# A Three-Helix Minibinder Against a Halobacterial Kinase

## Starting design

The target is a kinase from Halobacteria, shown here as a sequence that may be one domain of the full protein. Its glycine-rich loop, G-L-P-G-V-G-K-T, is of a type that commonly binds nucleotide phosphates.

Target sequence: MDEGRGAESAGERGGATGRSVTEGATGRLVVVCGLPGVGKTLVSERIADRLDATLLRTDVVRKELYADPAYTPEEREAVYEELFSRARRRVEDGTDAVLDATFRTRADRERAAAVGAPLEVVRVVCDAAVVRERIAAREDDESDADFDVYLQFRDRFEPLERRHRTVDNSGSVDSTRRQVDELF

The starting binder is a 66-residue minibinder.

Starting binder sequence: SKYTKEEEDMMLYYKLLREFRREVKEKGDEKAKELMEKYNEGIPEGLMDSMNELVGFVRFLLKELS

Folding the sequences together gives this model.
């Protein structure tokens, strides 16, 4: 049990006490993964609302750490480390946490598991034909080149071999939200 | 909103990417080639984990190019 965190160092309860983790007080960790553009943010926001959870996003953390990000491997590592550090503090305080990032690699997903909280993995998917249509509807020219970029992201996504739930964002916003509500 | 936040970011990303490609082609100098290579490396290395970060990356490249 990690006793090194001050559960009350933030203003959640207005006071500070010694660190302790008890059964039933530990929050769960929800990893929302999927390719850029499939609808992860819609799903992660809905999950966080349903659970009254802290939503932690790599894009938000990056902007907090770097006034002028350069998008280097070193920055990415720092962002993920901070993401997991915040997640750990929240779950140890008894708050659920939702992590919104691509989680492209098995290694990053295993780091989430190493936090030690009850883990739920939610994969967000969207039919490639729907993604292509959404890309084309906003941009008249170069839509095929833009879709090729999406396919590169797909090709680099390491298989998700861990137990997970799936949310399909190929339909309406309401349909996606109903799927989340059935899971949480 | 008519579009989700992620869809808006996706639209913005592709708009900026087209602008970046056009600027690289027009300048054609060593800096432009260097920045195009940085873009091409950043995508397969998975350095951006969201549409918002992809937007930020292209903005960074456009700033460096200017």
């Amino acid at each position: 049990m990690d006793e090194g965190r001050g559960a009350e160092s933030a203003g959640e309860r207005g006071g500070a006490t010694g660190r302790s983790v008890t059964e039933g007080a530990t929050g769960r960790l929800v990893v929302v993964c999927g390719l850029p553009g499939v609808g992860k943010t819609l799903v992660s926001e809905r999950i966080a609302d349903r659970l009254d959870a802290t939503l932690l996003r790599t894009d938000v953390v990056r902007k907090e750490l770097y006034a002028d990000p350069a998008y280097t491997p070193e920055e990415r590592e720092a962002v993920y480390e901070e993401l997991f550090s915040r997640a750990r503090r929240r779950v140890e305080d008894g708050t659920d946490a939702v992590l919104d990032a691509t989680f492209r690699t098995r290694a990053d997903r295993e780091r989430a598991a190493a936090v030690g909280a009850p883990l739920e993995v939610v994969r967000v998917v969207c039919d490639a034909a729907v993604v292509r249509e959404r890309i084309a509807a906003r941009e008249d020219d170069e839509s095929d080149a833009d879709f090729d970029v999406y396919l590169q992201f797909r090709d680099r996504f390491e298989p998700l071999e861990r137990r997970h739930r799936t949310v399909d964002n190929s339909g309406s916003v309401d349909s996606t939200r109903r799927q989340v509500d059935e899971l949480f | 909103s008519k579009y989700t936040k992620e869809e808006e970011d996706m639209m913005l990303y592709y708009k900026l990417l087209r602008e970046f490609r056009r600027e690289v082609k027009e300048k054609g100098d060593e800096k432009a080639k260097e920045l195009m290579e940085k873009y091409n490396e950043g995508i397969p290395e998975g350095l951006m984990d969201s549409m918002n970060e992809l937007v930020g990356f292209v903005r960074f490249l456009l700033k460096e190019l200017s």

Structures and outcomes alike were computed, not measured: each swap was judged by how a structure prediction model rated the resulting interface.

In the predicted complex, the binder's helix 1 ran along two parts of the target. Its E6 side chain hydrogen-bonded to the backbone of the target's glycine-rich loop, from G37 to T41, while E7 paired with the target's R134, and R18 and R21 paired with target acids. On helix 2, I43 packed against the target's F153. The following loop held L47 against T72, P73 and R76, M48 against Y71, and D49 in a salt bridge with R76 and a hydrogen bond with Y80. Helix 3 added M51, L54, F57 and F60 as nonpolar contacts, with E53 paired to the target's R62.

## 1. Trial 1: E6A/D49V

This trial joined two swaps, E6A on helix 1 and D49V in the loop before helix 3. The pair was expected to be a weaker binder than the starting design, which stayed in place. A6 kept only a marginal contact with the target's G39, in place of E6's hydrogen bonds to the glycine-rich loop. V49 kept its backbone hydrogen bonds to T102 but lost the salt bridge with R76 and the hydrogen bond with Y80. Valine has neither charge nor polar side-chain atoms, which probably contributed, though the two swaps were not separated.

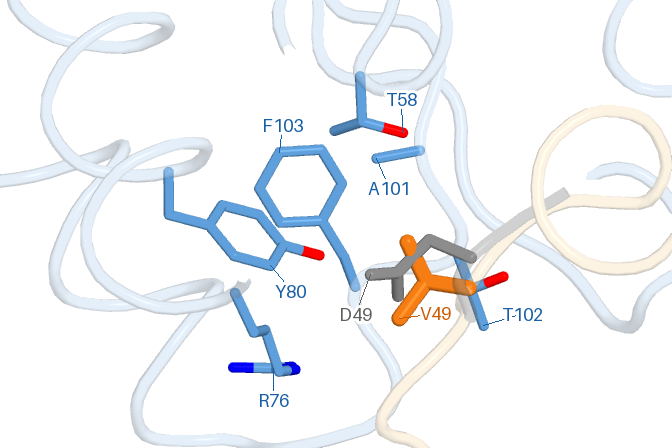
Close-up of D49V, with the old side chain in gray, the new one in orange, and the target's T58, R76, Y80, A101, T102 and F103 in blue. These views use one predicted model apiece and draw its polar contacts as dashes; the discussion ignores those that don't recur across predictions.

## 2. Trial 2: Y3F/E6N

Trial 2 combined Y3F, in the loop leading into helix 1, with E6N. Little change was predicted: the variant was expected to bind about as well as the starting design, which was kept. F3 lost Y3's packing against the target's R138. N6 still hydrogen-bonded to the backbone of G37 and packed on G37 and G39, but it no longer reached V38, K40 or T41. Asparagine is polar like glutamate, so it may have preserved enough of the original role. Elsewhere, the binder's M10 gained contact with G37, while D49 lost its salt bridge with R76.

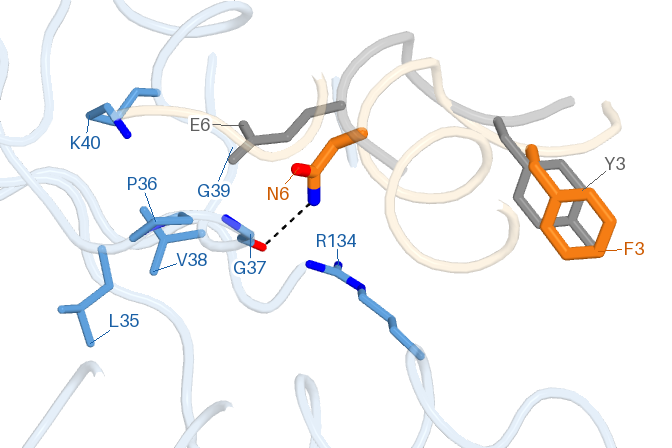
Close-up of E6N and Y3F, with the target's L35, P36, G37, V38, G39, K40 and R134.

## 3. Trial 3: E6R/Y13N

Two helix 1 swaps were made here, E6R and Y13N. The variant was expected to be a much weaker binder, so the starting design remained the best. The model did not settle on a reliable placement, leaving no new contacts to compare. Before the swaps, E6 held the glycine-rich loop and Y13 made only a slight contact with the target's V149. E6R reverses the charge beside the target's K40, a plausible source of repulsion, but Y13N cannot be excluded as a contributor.

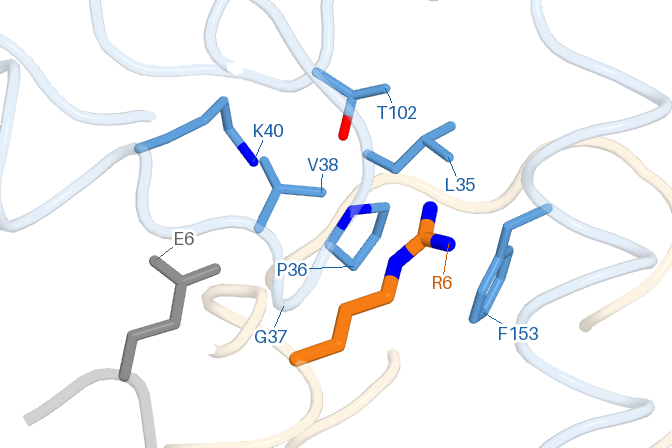
Close-up of E6R, laid onto the earlier design's pose, with the target's L35, P36, G37, V38, K40, T102 and F153.

## 4. Trial 4: E45M

The single swap E45M fell at the end of helix 2. It was expected to be a stronger binder than the starting design, and it became the best design so far. E45 had touched the target only through a backbone hydrogen bond to R104, so its charged side chain had no recorded partner. M45 lost that bond but packed against the target's P73. A nonpolar side chain probably suits proline better than an unpaired charge does. The binder's E53 also gained a hydrogen bond to T58, while the salt bridge between its K63 and the target's D68 was lost.

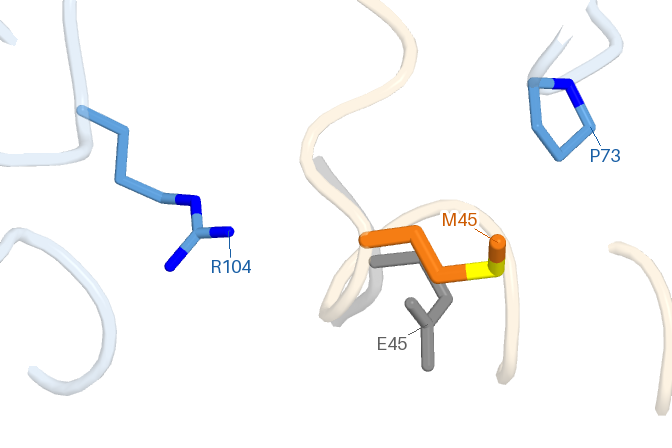
Close-up of E45M, with the target's P73 and R104.

## 5. Trial 5: E6L/K63E

E6L on helix 1 was paired with K63E near the end of helix 3, both on the E45M design. Together they were expected to make a weaker binder, and the E45M design was retained. L6 packed on the target's G37 and R134 but gave up E6's hydrogen bonds to the backbone of G37, G39, K40 and T41. K63 had made only a faint contact with D68, and E63 made none that was steady. A negative charge near the acidic D68 is a likely handicap, but the effect of E6L cannot be separated from it. The salt bridges of the binder's E7 with R134 and D49 with R76 also disappeared.

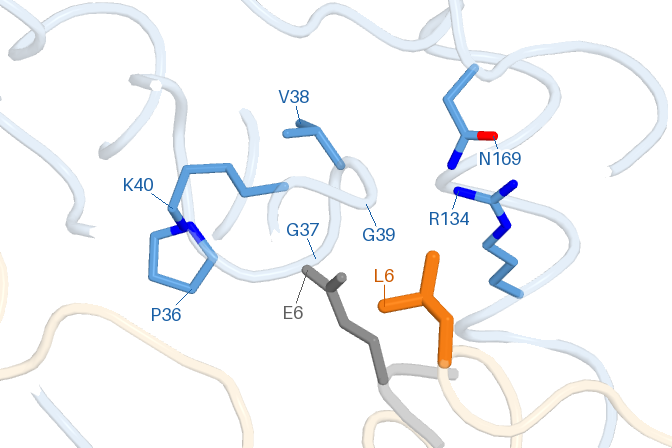
Close-up of E6L, with the target's P36, G37, V38, G39, K40, R134 and N169.

## 6. Trial 6: E6A/R18K

Here E6A was joined by R18K, further along helix 1. The result was expected to be a weaker binder than the best design so far, which did not change. A6 retained only a slight contact with G39. R18 had formed salt bridges with the target's D140, E142 and D146, whereas K18 kept only the one with D140. Alanine is probably too small to replace E6's contacts, although the reduced pairing at position 18 may matter as well.

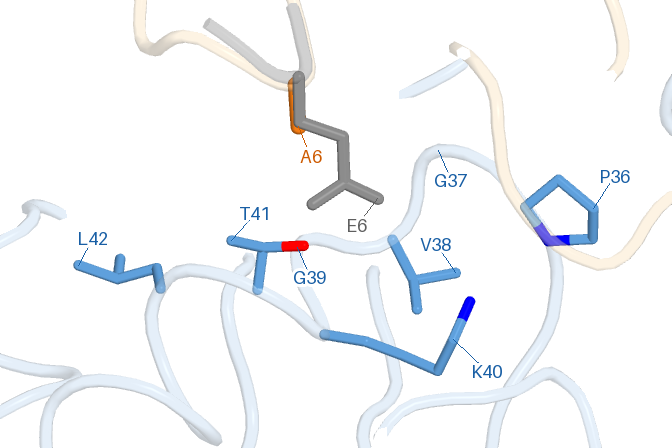
Close-up of E6A, with the target's P36, G37, V38, G39, K40, T41 and L42.

## 7. Trial 7: R18H/L47R

R18H on helix 1 was combined with L47R in the loop after helix 2. This variant, too, was expected to be a weaker binder, and the E45M design stayed ahead. H18 hydrogen-bonded to the target's D146 and packed on E142 and D146, but R18's three salt bridges were gone. R47 still packed on P73 but not on R76. A second positive charge near R76 may have been unfavorable. The trial does not show which swap mattered more.

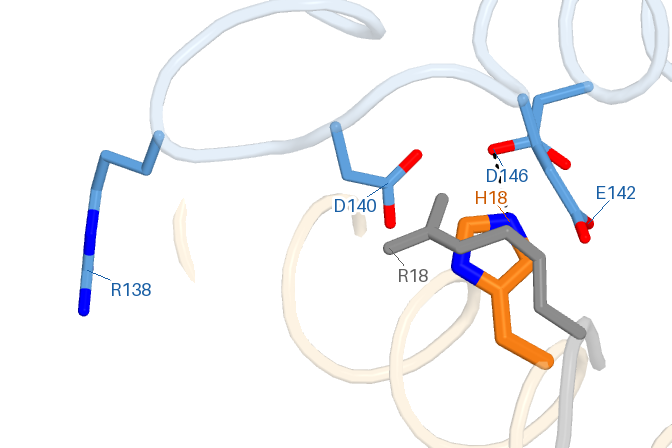
Close-up of R18H, with the target's R138, D140, E142 and D146.

## 8. Trial 8: S50D

S50D changed one residue in the loop before helix 3. It was expected to be a weaker binder and was not carried forward. S50 had made only light contact with the target's P36, D59 and T102. D50 placed a negative charge near D59, which is also acidic, so repulsion is a reasonable inference. Neighboring contacts were lost too, including the backbone pairing of the binder's D49 with T102.

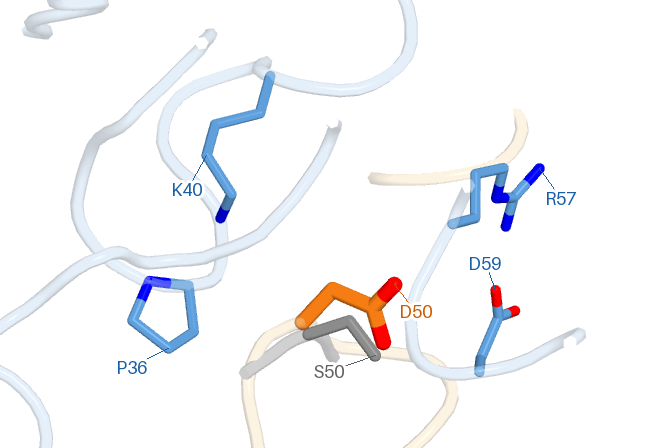
Close-up of S50D, with the target's P36, K40, R57 and D59.

## 9. Trial 9: L47F/M51F

Two nonpolar residues were exchanged for larger aromatic ones, L47F in the loop and M51F at the start of helix 3. The pair was expected to be a far weaker binder, leaving the best design so far unchanged. F47 packed on the target's T72 instead of P73 and R76. F51 kept P36 and added G37, so contact at that position did not shrink. The extra bulk may have disturbed the fit, since D49's backbone pairing with T102 and E53's packing on Y71 were both lost. Neither swap was tested alone.

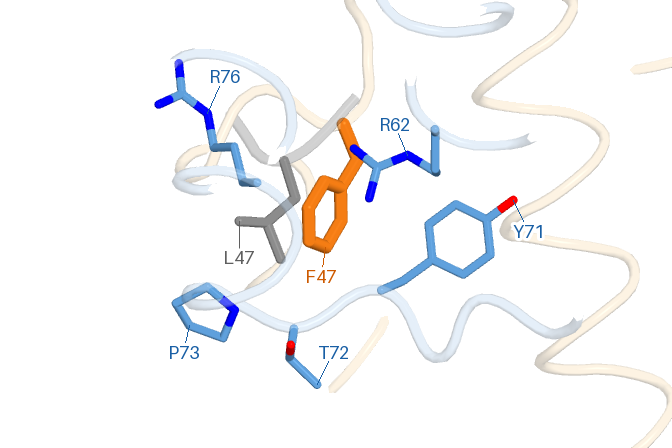
Close-up of L47F, with the target's R62, Y71, T72, P73 and R76.

## 10. Trial 10: M48K

M48K replaced a loop methionine with lysine. A weaker binder was expected, and the E45M design was kept. Both M48 and K48 packed on the target's Y71, so the contacts alone do not explain the decline. Lysine's charge may simply suit this aromatic neighbor less well than methionine's nonpolar side chain.

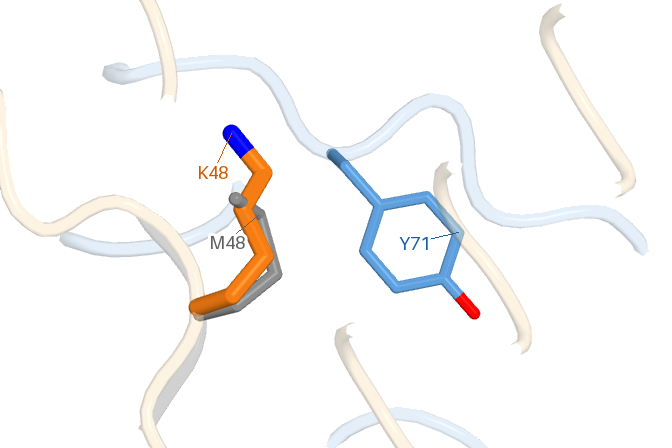
Close-up of M48K, with the target's Y71.

## 11. Trial 11: I43T

The swap I43T, on helix 2, was expected to leave binding about the same, so the best design so far did not change. Like I43, T43 packed on the target's F153. Threonine is uncharged and similar in shape to valine, which may be why it was tolerated. The nearby M45 did lose its packing on P73.

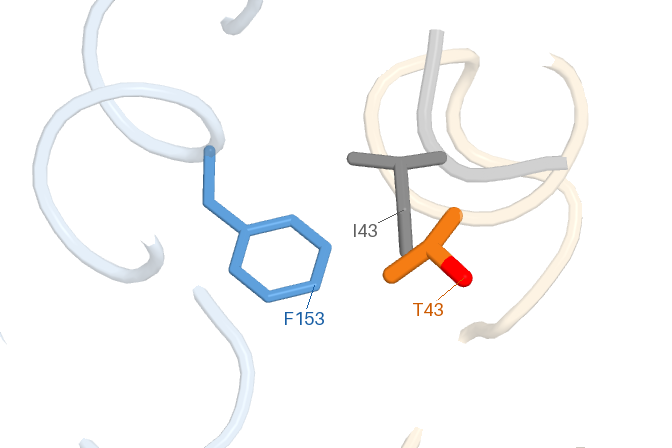
Close-up of I43T, with the target's F153.

## 12. Trial 12: F57D

F57D put an acid in the middle of helix 3. It was expected to be a much weaker binder and was set aside. F57 had packed on the target's Y71. With D57 the model gave no dependable placement, so no replacement contact can be described. The likely reason is the loss of a large aromatic side chain in favor of a small charged one.

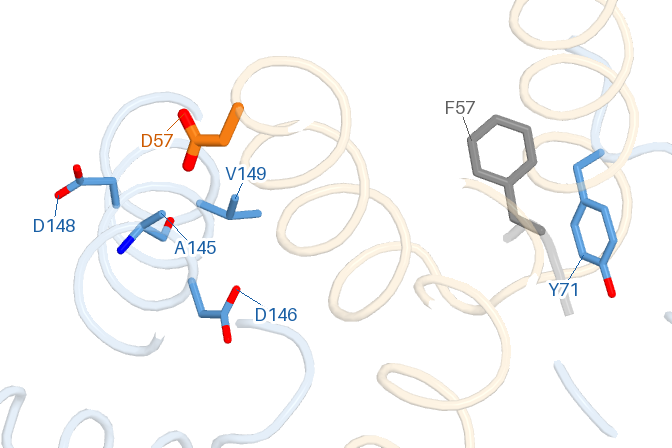
Close-up of F57D, laid onto the earlier design's pose, with the target's Y71, A145, D146, D148 and V149.

## 13. Trial 13: D49N

D49N was tested alone in the loop before helix 3. It was expected to be a weaker binder than the best design so far, which was retained. N49 kept the hydrogen bond with the target's Y80, the backbone bonds to T102 and much of the packing. The salt bridge with R76 was lost. Asparagine is nearly the same size as aspartate but neutral, so the missing charge is the most likely cause.

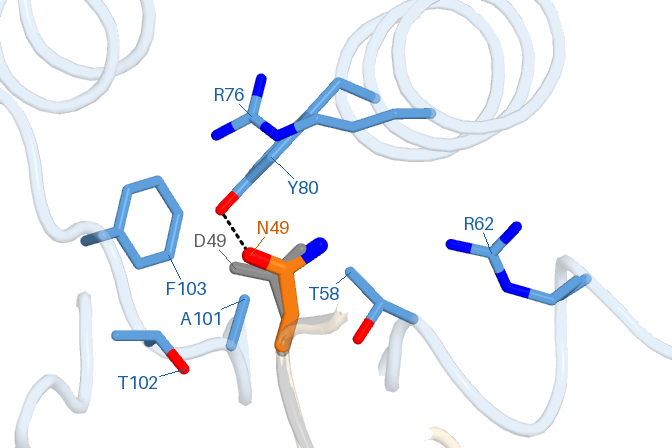
Close-up of D49N, with the target's T58, R62, R76, Y80, A101, T102 and F103.

## 14. Trial 14: E6F/P44Y

E6F on helix 1 came together with P44Y on helix 2. The double swap was expected to be a stronger binder and became the best design so far, carrying E45M with it. F6 gave up E6's hydrogen bonds to the glycine-rich loop and packed on the target's G39, L42 and R134. P44 had barely met R104 and R156; Y44 packed on R156 and formed a backbone hydrogen bond to it. Larger aromatic side chains probably added contact at both positions, but the gain cannot be assigned to either one.

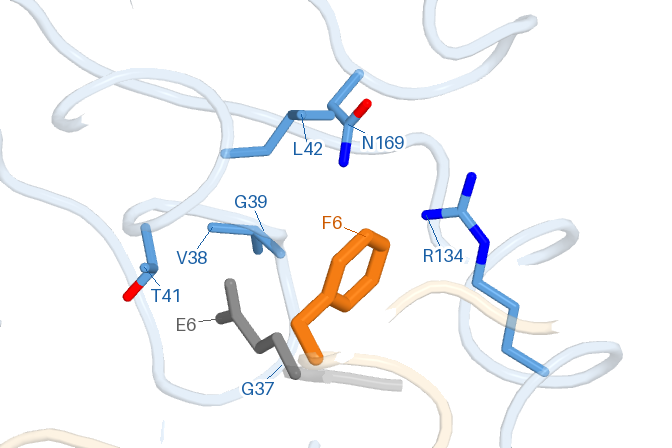
Close-up of E6F, with the target's G37, V38, G39, T41, L42, R134 and N169.

## 15. Trial 15: I43D

Position 43 was changed again, this time as I43D. The variant was expected to be a far weaker binder, and the E6F/P44Y design held its place. I43's packing on the target's F153 had no modelled replacement, because the predicted placement was unreliable. A charged side chain facing an aromatic one is a probable cause, in contrast with the neutral threonine tolerated earlier.

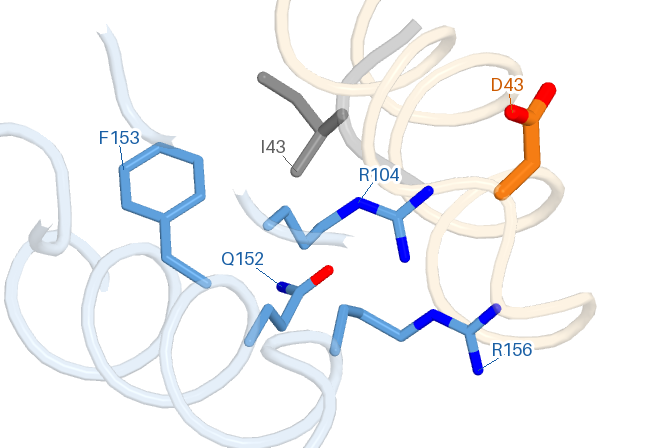
Close-up of I43D, laid onto the earlier design's pose, with the target's R104, Q152, F153 and R156.

## 16. Trial 16: E7Q/K63R

E7Q on helix 1 was paired with K63R on helix 3. Much weaker binding was expected, so the pair was not adopted. E7 had formed a salt bridge with the target's R134, and K63 one with D68. Neither new side chain was placed reliably. Glutamine cannot keep the first salt bridge, but arginine keeps the positive charge needed for the second, so the size of the drop remains unexplained.

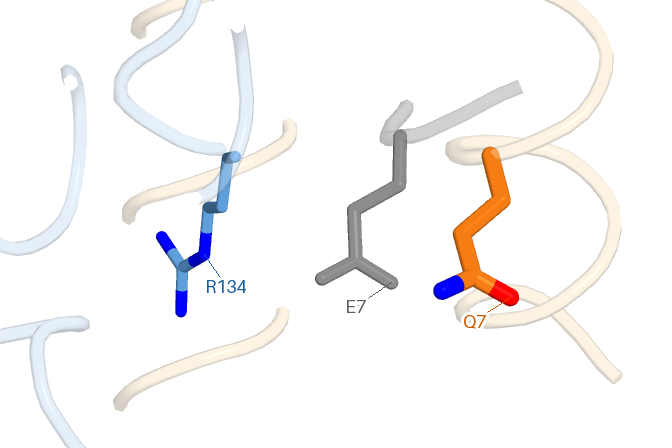
Close-up of E7Q, laid onto the earlier design's pose, with the target's R134.

## 17. Trial 17: E7Q/M10Q

E7Q appeared again, now with M10Q one helical turn along. This variant was expected to bind about as well as the best design so far, which was kept. Q7 made only slight contact with R134, and Q10 kept I135 but lost G37 and R134. F6 gained contact with G37, which may have offset part of the loss. E7Q was therefore not damaging in every setting.

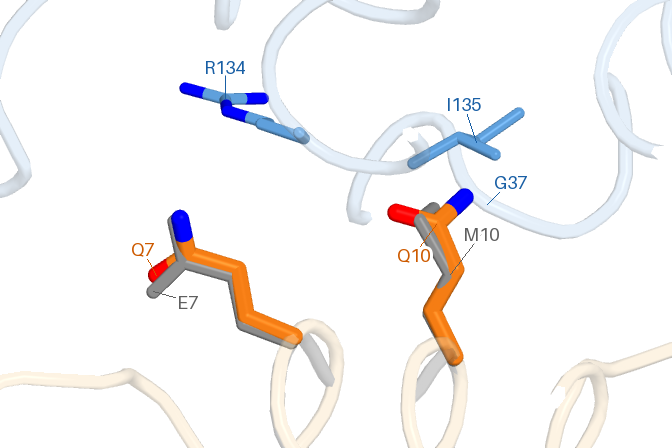
Close-up of M10Q and E7Q, with the target's G37, R134 and I135.

## Final design

The overall best was the design from trial 14, which carries E6F, P44Y and E45M. It was expected to be a far stronger binder than the starting design.

Final binder sequence: SKYTKFEEDMMLYYKLLREFRREVKEKGDEKAKELMEKYNEGIYMGLMDSMNELVGFVRFLLKELS

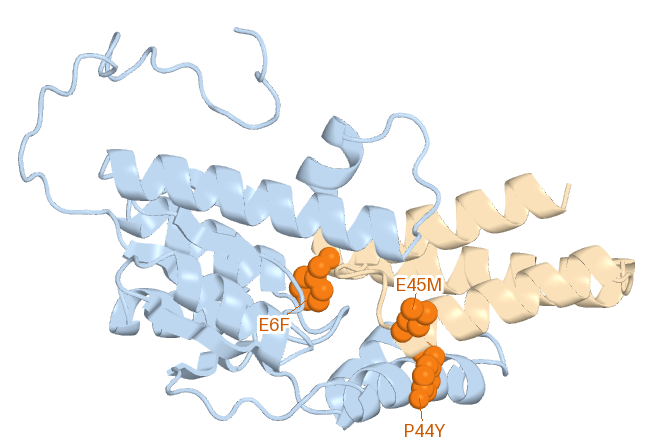
The whole final complex, with the target in pale blue, the binder in pale orange, and the side chains that differ from the start as orange spheres.

## What this target wants from a binder

The predictions favor a nonpolar center flanked by well-placed charges. The clearest evidence comes from swaps made alone. Position 57 needs a large nonpolar side chain against the target's Y71, and aspartate should be avoided there. Position 43, facing F153, accepts isoleucine or threonine but not aspartate. Methionine is favored over glutamate at position 45, beside P73, and over lysine at position 48, beside Y71. Position 49 calls for aspartate, whose charge pairs with R76. Position 50 should not carry an acid, because the target's D59 is close.

Other lessons are less certain because swaps came together. At position 6, phenylalanine was part of the improved design, asparagine was roughly neutral, and alanine, leucine and arginine appeared only in weaker variants. Tyrosine at position 44 shares credit with that phenylalanine. Arginine at position 18 looks worth keeping opposite the target's acidic D140, E142 and D146, and leucine at position 47 looks safer than arginine or phenylalanine. At positions 7 and 63 the evidence is unresolved: E7Q was tolerated beside M10Q but not beside K63R, and K63 was never changed alone.